# Reshaping a minibinder against a Bacteroides caccae outer membrane protein

The starting design, an 84-residue minibinder, laid its first and third helices against a helical face of an outer membrane protein from Bacteroides caccae. The target sequence may represent just one domain.

Target: MNGHKFLKDDIFSVMLAVKIPLFHWGEGHGKIKSAKIELQKAEVMRDEMIEKMQLEVTRNYNILNEAELEVELTENAFSYAEENLQESSKSFETGMETLANFLEAQASWQKAYFEVISAKINYHIAKSKYLNSIGGL

Starting design: MSDKEQMIDQLEYNKNFLKEYMPDNPKAPKLIKEIEDLIEKIKKGEGDLAVDVKELQDIILRVTNAVVEEAADKDDKDKDKDKD

Structure prediction before any mutation:
Amino acid sequence: MNGHKFLKDDIFSVMLAVKIPLFHWGEGHGKIKSAKIELQKAEVMRDEMIEKMQLEVTRNYNILNEAELEVELTENAFSYAEENLQESSKSFETGMETLANFLEAQASWQKAYFEVISAKINYHIAKSKYLNSIGGL
Amino acid sequence: MSDKEQMIDQLEYNKNFLKEYMPDNPKAPKLIKEIEDLIEKIKKGEGDLAVDVKELQDIILRVTNAVVEEAADKDDKDKDKDKD
């Protein structure tokens, strides 16, 4: 005899035990206790849902703050790159700077500009996600 | 890396960016064509380097302005849709 047969018999025993409570005349107490348990389950589910909603709002708010900071940082970096390009262009025109250095300044300026654009797009997305997370309340 | 290679790499970057970011914008095909023409001109080596540098500078500025306009148009449309 192997253990697999005992496992199947345990399942049938559990099914039979479920029918026994129907013959007890304590049904009034069972209904009140069952209603209290159902209320407690509903309260726990509500509290868990509220907690999950609060966590989602907090996460989206943090992402939005990070995106807003990135816009500021990329705008500052672009401002410096723009000034550097203007100075590099003048130095190149007067022969005081090499073509390689000027091309590097130009590439840096364009990269910084595209980073501003990317940061602004990302901010818009993060703002929409945050507004959705609070607007659905 | 030579100056010509550096200029070509910059132009190739701009061409690829136009294709990826704004493939449907009517300005993109014209700018891509101009980029391709300048790349071929630099490869031939027939032009004055100072003239090629000036053309590169002009193309990069025009690509950048077109990208900024595309980003702004998308943003303005989204704001108009949200207004009640």

Throughout, residues numbered 85 and above are the target's, and lower numbers are the binder's. Helix 1 rested on Leu99, Leu103, Ala107 and Phe114, with Asn14 hydrogen bonding to Gln110. Helix 3 ran from Phe92, Leu99 and Phe102 past Trp109 to Tyr113 and Ile117.

All structures and binding effects here were predicted by computation, not measured in a laboratory. Each trial altered the working design, meaning the best so far.

## Glutamine 6 to arginine, phenylalanine 17 to valine, valine 63 to histidine

In helix 1, Gln6 lay against Leu103 and Phe17 against Phe114, while Val63 in helix 3 grazed Gln110. The substitutions were predicted to make a looser binder and were dropped. No reliable pose emerged, though valine may have been too short to cover Phe114.

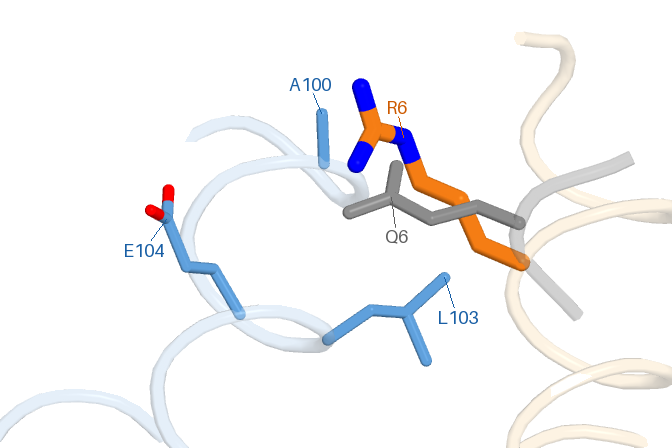
Glutamine 6 to arginine near Ala100, Leu103 and Glu104, with the old side chain gray, the new one orange and target residues blue. Only one of the repeated predictions is pictured each time, with dashes for its possible hydrogen bonds; the description keeps to bonds found in a majority of the models.

## Methionine 7 to isoleucine, lysine 54 to phenylalanine, lysine 81 to leucine

Met7 rested on Leu103, and neither helix 3 lysine held a steady contact. The computed binding verdict was much improved, and this became the working design.

Ile7 only brushed Leu103, and Phe54 and Leu81 made no lasting contact. Gln10 gained a hydrogen bond to the Leu103 backbone, and Thr64 traded Trp109 for Phe114. These small changes did not explain so large a gain.

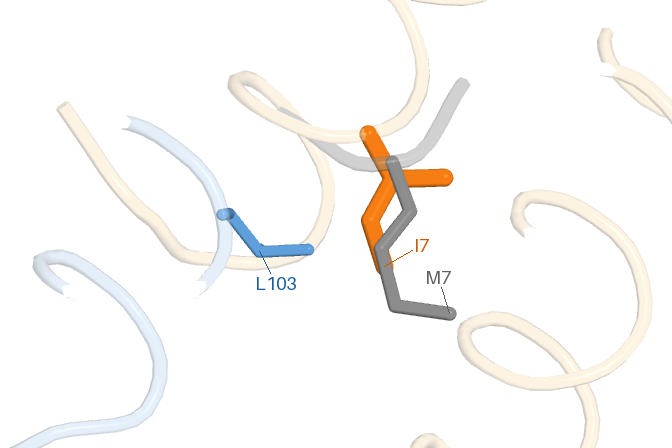
Methionine 7 to isoleucine beside Leu103.

## Glutamine 10 to leucine, isoleucine 60 to valine, leucine 61 to lysine

Gln10 bonded to the Leu103 backbone and touched Ala107, Ile60 lay on Gln106 and Gln110, and Leu61 had no steady partner. Introduced together, the substitutions were a large predicted setback and were discarded. The pose was uncertain, but leucine's side chain could not have replaced Gln10's hydrogen bond.

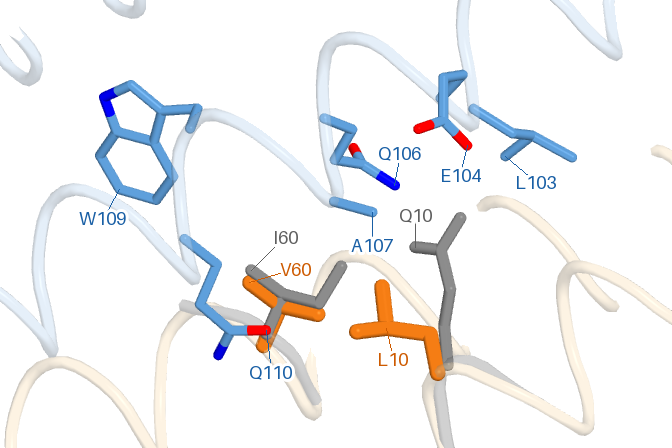
Glutamine 10 to leucine and isoleucine 60 to valine, overlaid on the earlier pose near Leu103, Gln106, Ala107 and Gln110.

## Glutamine 10 to tryptophan, phenylalanine 17 to leucine, valine 53 to alanine

Gln10 held its bond to Leu103, Phe17 met Phe114, and Val53 sat on Leu99. Under these substitutions the modelled interface became much weaker, so none was kept. No dependable pose was found; tryptophan may have been too bulky for glutamine's place.

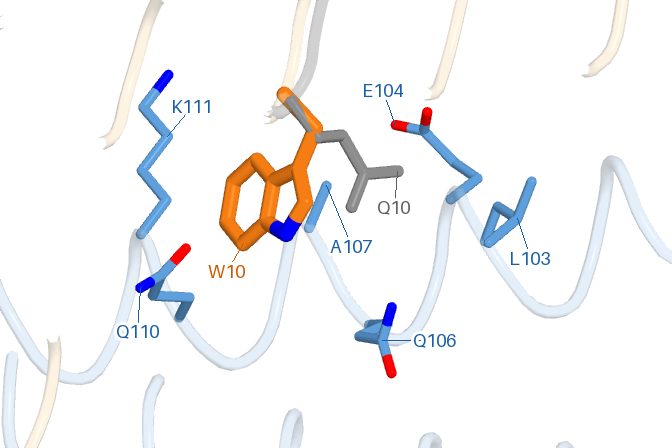
Glutamine 10 to tryptophan, overlaid on the earlier pose near Leu103, Ala107 and Gln110.

## Glutamine 10 to lysine, valine 68 to leucine, aspartate 75 to serine

Gln10 contacted Leu103 and Ala107, Val68 leaned on Tyr113, and Asp75 skimmed His124. This set was expected to give a far looser binder and was rejected. The pose was again unresolved, but three unlike replacements now hinted that position 10 favored glutamine.

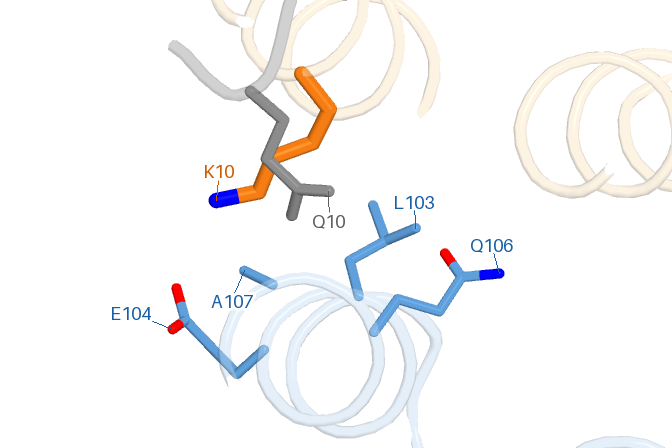
Glutamine 10 to lysine near Leu103, Glu104 and Ala107.

## Phenylalanine 17 to leucine, isoleucine 60 to valine, aspartate 73 to glutamate

Phe17 touched Phe114, Ile60 spanned Gln106 and Gln110, and Asp73 had no regular contact. Predicted binding worsened, and the working design stood.

Leu17 still reached Phe114, Val60 kept only Gln106, and Glu73 found no partner. Despite some new packing elsewhere, Gln6 and Gln10 lost their bonds to the Ala100 and Leu103 backbones, suggesting a less secure helix 1.

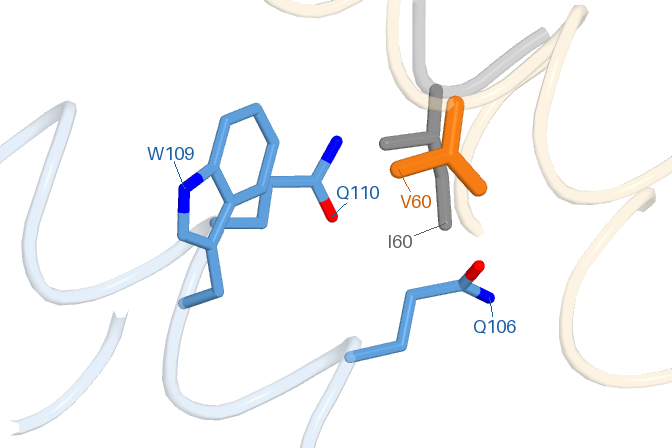
Isoleucine 60 to valine near Gln106, Trp109 and Gln110.

## Alanine 50 to lysine, valine 53 to alanine, valine 68 to alanine

Along helix 3, Ala50 had no steady contact, Val53 touched Leu99, and Val68 touched Tyr113. The substitutions were a predicted improvement for binding, and all were carried forward.

Lys50 lay against Phe92 and Glu93 and hydrogen bonded to the Glu93 backbone. Ala53 met Phe92 and Phe102, its backbone bonding to Gln106, while Ala68 retained Tyr113. Phe54 now engaged both target phenylalanines. The smaller side chains probably let helix 3 settle closer, outweighing a few lost contacts elsewhere.

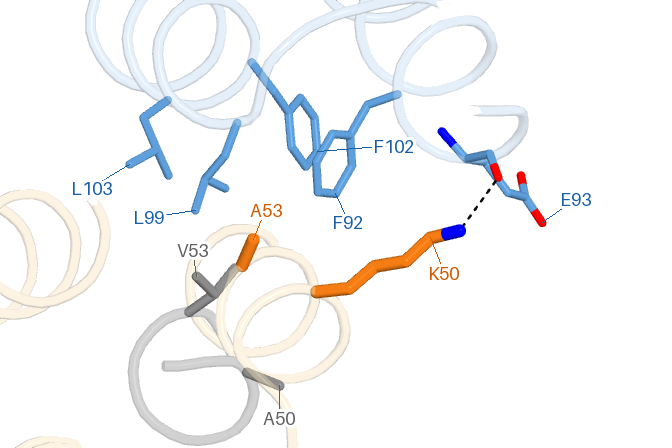
Valine 53 to alanine and alanine 50 to lysine near Phe92, Glu93 and Phe102.

## Tyrosine 13 to leucine, phenylalanine 54 to tryptophan, alanine 71 to proline

Tyr13 grazed Gln110 and Phe114, Phe54 rested on Phe92 and Phe102, and Ala71 brushed Ile117. The modelled interface became neither stronger nor weaker, and the working design was retained.

Trp54 added Ser89 and Glu93, while Leu13 and Pro71 held no contacts. The larger ring's gains may have been offset by the loss of hydrogen bonds from Lys50 to Glu93 and Thr64 to Gln110.

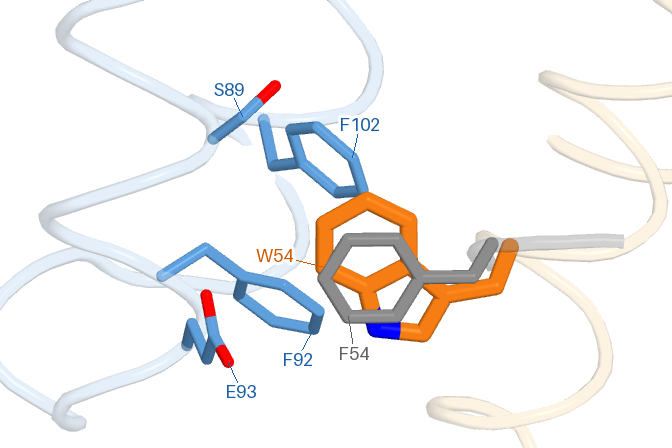
Phenylalanine 54 to tryptophan among Ser89, Phe92, Glu93 and Phe102.

## Glutamine 6 to glutamate, leucine 56 to valine, glutamine 57 to methionine

Gln6 lay on Leu103, Leu56 skimmed Leu103 and Gln106, and Gln57 met Phe102 and Gln106. The substitutions were predicted to loosen binding and were set aside.

Val56 settled on Leu103, and Met57 extended to Leu99 and Leu103. However, the pose shifted, Lys50 lost Phe92 and its Glu93 bond, and Glu6 sat near Glu104, where like charges probably repelled.

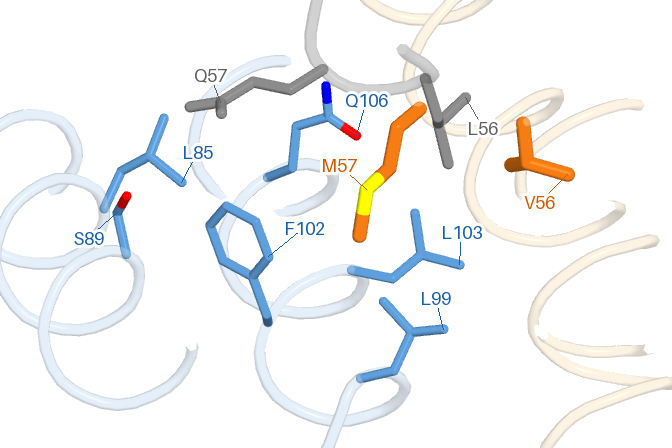
Glutamine 57 to methionine and leucine 56 to valine near Leu99, Phe102, Leu103 and Gln106.

## Lysine 50 to methionine, alanine 53 to isoleucine, glutamine 57 to tyrosine

These neighbors on helix 3 together covered Phe92, Glu93, Phe102 and Gln106. The computed verdict was much worse binding, and nothing was kept. No credible pose resulted. Methionine lacked lysine's hydrogen-bonding tip, and the two enlarged side chains may have crowded a close fit.

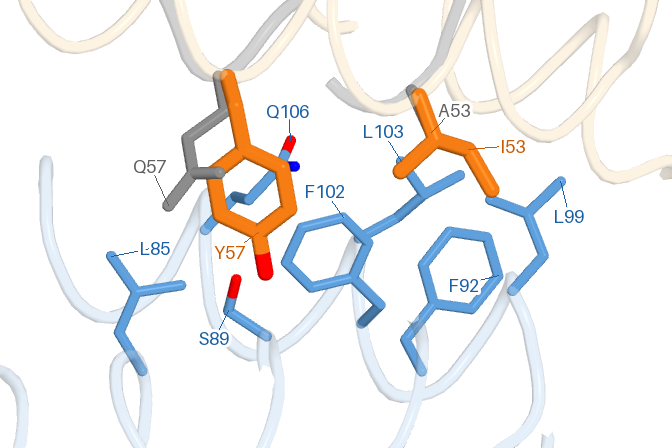
Alanine 53 to isoleucine and glutamine 57 to tyrosine, overlaid on the earlier pose near Phe92, Phe102 and Gln106.

## Glutamine 10 to valine, phenylalanine 54 to serine, glutamine 57 to asparagine, alanine 68 to aspartate

Gln10 bonded to Leu103, Phe54 covered Phe92 and Phe102, Gln57 touched Phe102 and Gln106, and Ala68 met Tyr113. The set was a major predicted setback and was dropped.

In a shifted pose, Val10 touched Ala107, Ser54 had no partner, and Asn57 and Asp68 hydrogen bonded to Gln106 and Tyr113 respectively. The new bonds apparently could not make up for lost aromatic packing.

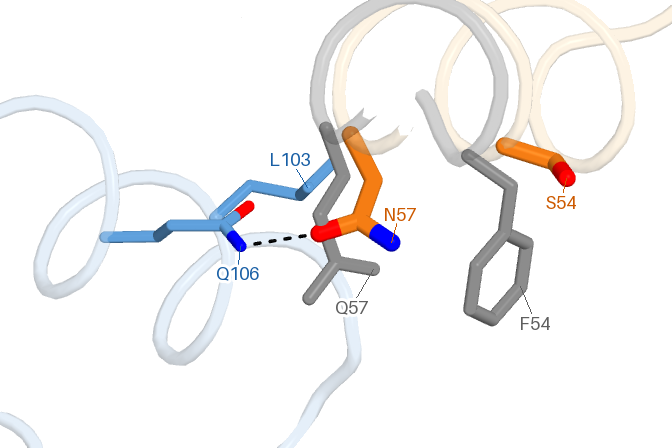
Glutamine 57 to asparagine and phenylalanine 54 to serine near Leu103 and Gln106, with the old binder laid onto the new pose.

## Lysine 50 to alanine, alanine 53 to valine, phenylalanine 54 to lysine

All three residues touched Phe92, with Lys50 also on Glu93 and the others on Phe102. Under these reversions the modelled interface became far weaker, and they were rejected.

Ala50 and Lys54 made no steady contact, Val53 returned to Leu99, and Gln57 lost Phe102 and Gln106. Uncovering the two target phenylalanines was the likely cost.

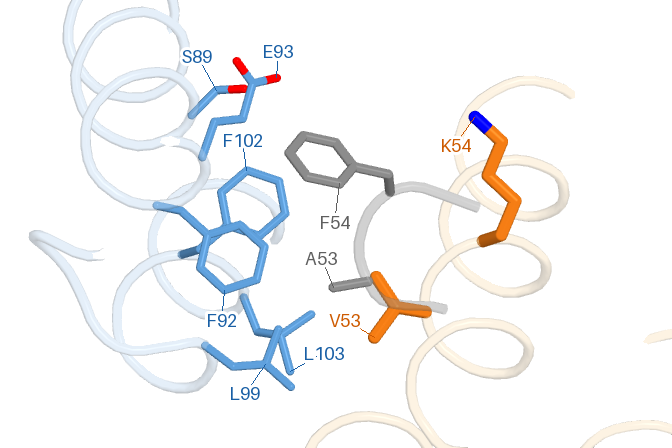
Alanine 53 to valine and phenylalanine 54 to lysine near Phe92, Leu99 and Phe102.

## Asparagine 14 to aspartate, leucine 49 to isoleucine, phenylalanine 54 to lysine, valine 63 to leucine

Asn14 bonded to Gln110 and Phe54 sat on Phe92 and Phe102, while Leu49 and Val63 grazed Leu99 and Gln110 respectively. The result was expected to be a much looser binder and was discarded.

Ile49 and Leu63 stayed marginal, and Asp14 and Lys54 lost their partners. Both losses plausibly mattered: aspartate cannot donate a hydrogen bond as asparagine does, and lysine offers no flat nonpolar face.

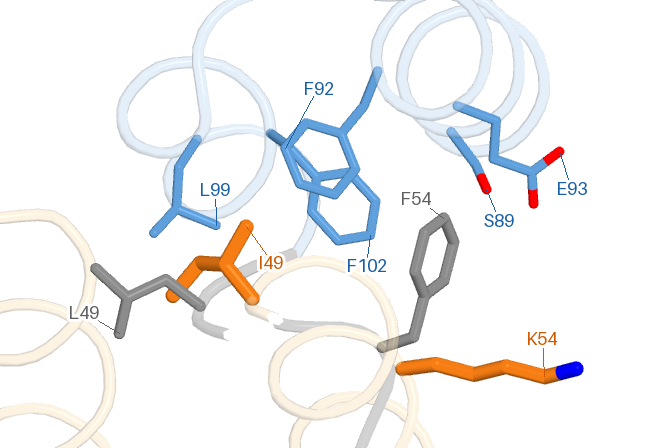
Phenylalanine 54 to lysine and leucine 49 to isoleucine near Phe92, Leu99 and Phe102.

## Isoleucine 7 to phenylalanine, glutamine 10 to tryptophan, phenylalanine 17 to leucine, valine 67 to aspartate

Ile7 and Gln10 engaged Leu103, Phe17 touched Phe114, and Val67 lay on Phe114 and Ile117. Predicted binding worsened sharply, leaving the working design in place. No trustworthy pose emerged, but added bulk on helix 1 and a charge facing nonpolar residues were both plausible liabilities.

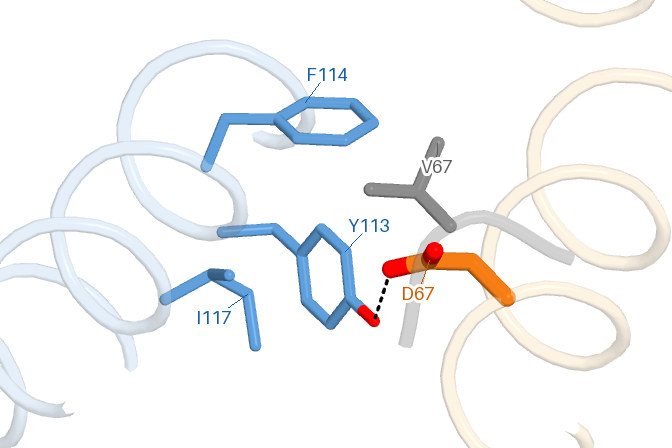
Valine 67 to aspartate near Tyr113, Phe114 and Ile117.

## Glutamine 10 to glycine, lysine 50 to isoleucine, phenylalanine 54 to tyrosine, threonine 64 to tryptophan

Gln10 bonded to Leu103, and Lys50 and Phe54 flanked Phe92. Thr64 nestled among Trp109, Tyr113 and Phe114, hydrogen bonding to Gln110. These substitutions were a large computed setback and were not kept.

The binder adopted a different pose, with Gly10 bonding to Tyr113, Ile50 and Tyr54 near Ile121, and Trp64 on the stretch from Leu103 to Gln110. Tryptophan probably could not fit threonine's niche.

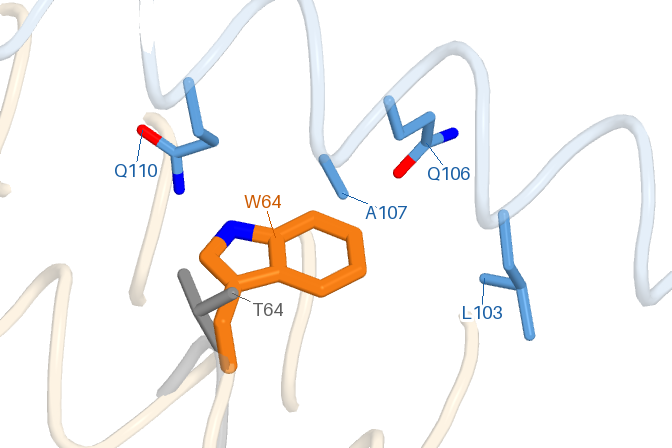
Threonine 64 to tryptophan near Leu103, Gln106, Ala107 and Gln110, with the old binder laid onto the new pose.

## Glutamine 57 to leucine, isoleucine 60 to valine, leucine 61 to lysine, asparagine 65 to phenylalanine

Gln57 touched Phe102 and Gln106, Ile60 spanned Gln106, Trp109 and Gln110, Leu61 met Trp109, and Asn65 brushed Tyr113. Under these substitutions the modelled interface became stronger, and all were adopted.

Leu57 added Leu85, and Phe65 lay on Trp109 and Tyr113. Val60 kept only Gln110, while Lys61 retained Trp109. Broader nonpolar coverage at 57 and 65 was the likeliest benefit, though no substitution was tested alone. Val60 and Lys61 had earlier accompanied a large predicted loss, which cast further suspicion on that trial's replacement of Gln10.

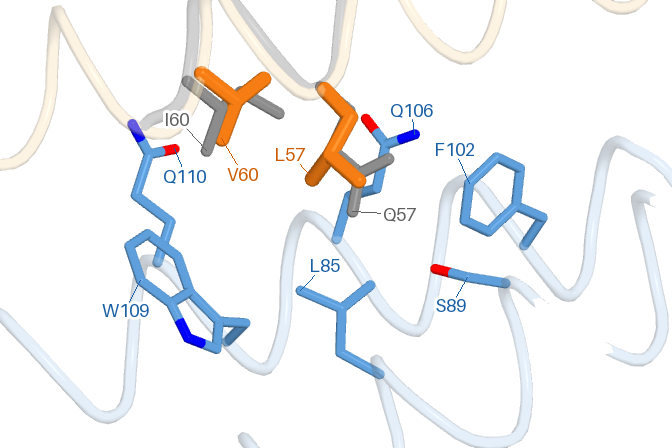
Glutamine 57 to leucine and isoleucine 60 to valine near Leu85, Phe102, Gln106 and Gln110.

## The resulting design

That trial produced the overall best design, predicted to bind far better than the start, with a confidently modelled interface.

Final design: MSDKEQIIDQLEYNKNFLKEYMPDNPKAPKLIKEIEDLIEKIKKGEGDLKVDAFELLDIVKRVTFAVAEEAADKDDKDKDLDKD

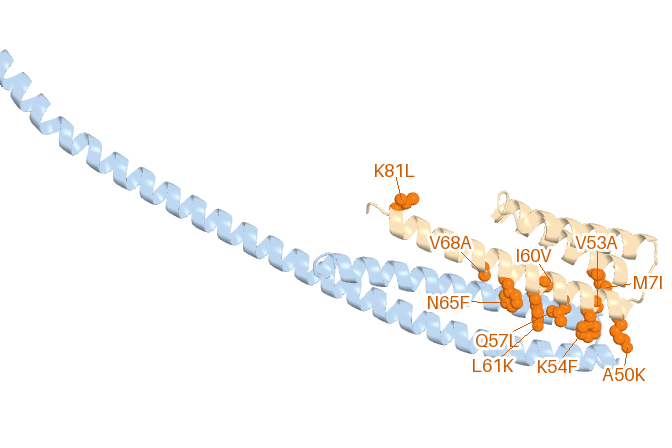
The final complex, with the target pale blue, the binder pale orange and side chains differing from the start as orange spheres.

## What the predictions favored

The predictions favored a helix 3 that covered two aromatic patches. At Phe92 and Phe102, that meant a small Ala53, phenylalanine or perhaps tryptophan at 54, a nonpolar Leu57, and Lys50 reaching Glu93. At Trp109, Tyr113 and Phe114, it meant a compact, hydrogen-bonding Thr64, an aromatic Phe65, and small nonpolar residues at 67 and 68.

On helix 1, they favored Asn14 bonding to Gln110 and Phe17 against Phe114. Every variant replacing Gln10 had much poorer predicted binding, although its bond was not among the final design's main contacts.

Changes to avoid included bulk at 53 or 64, serine or lysine at 54, and acidic residues at 6, 14, 67 or 68. Because substitutions always came in groups, each preference remained an inference.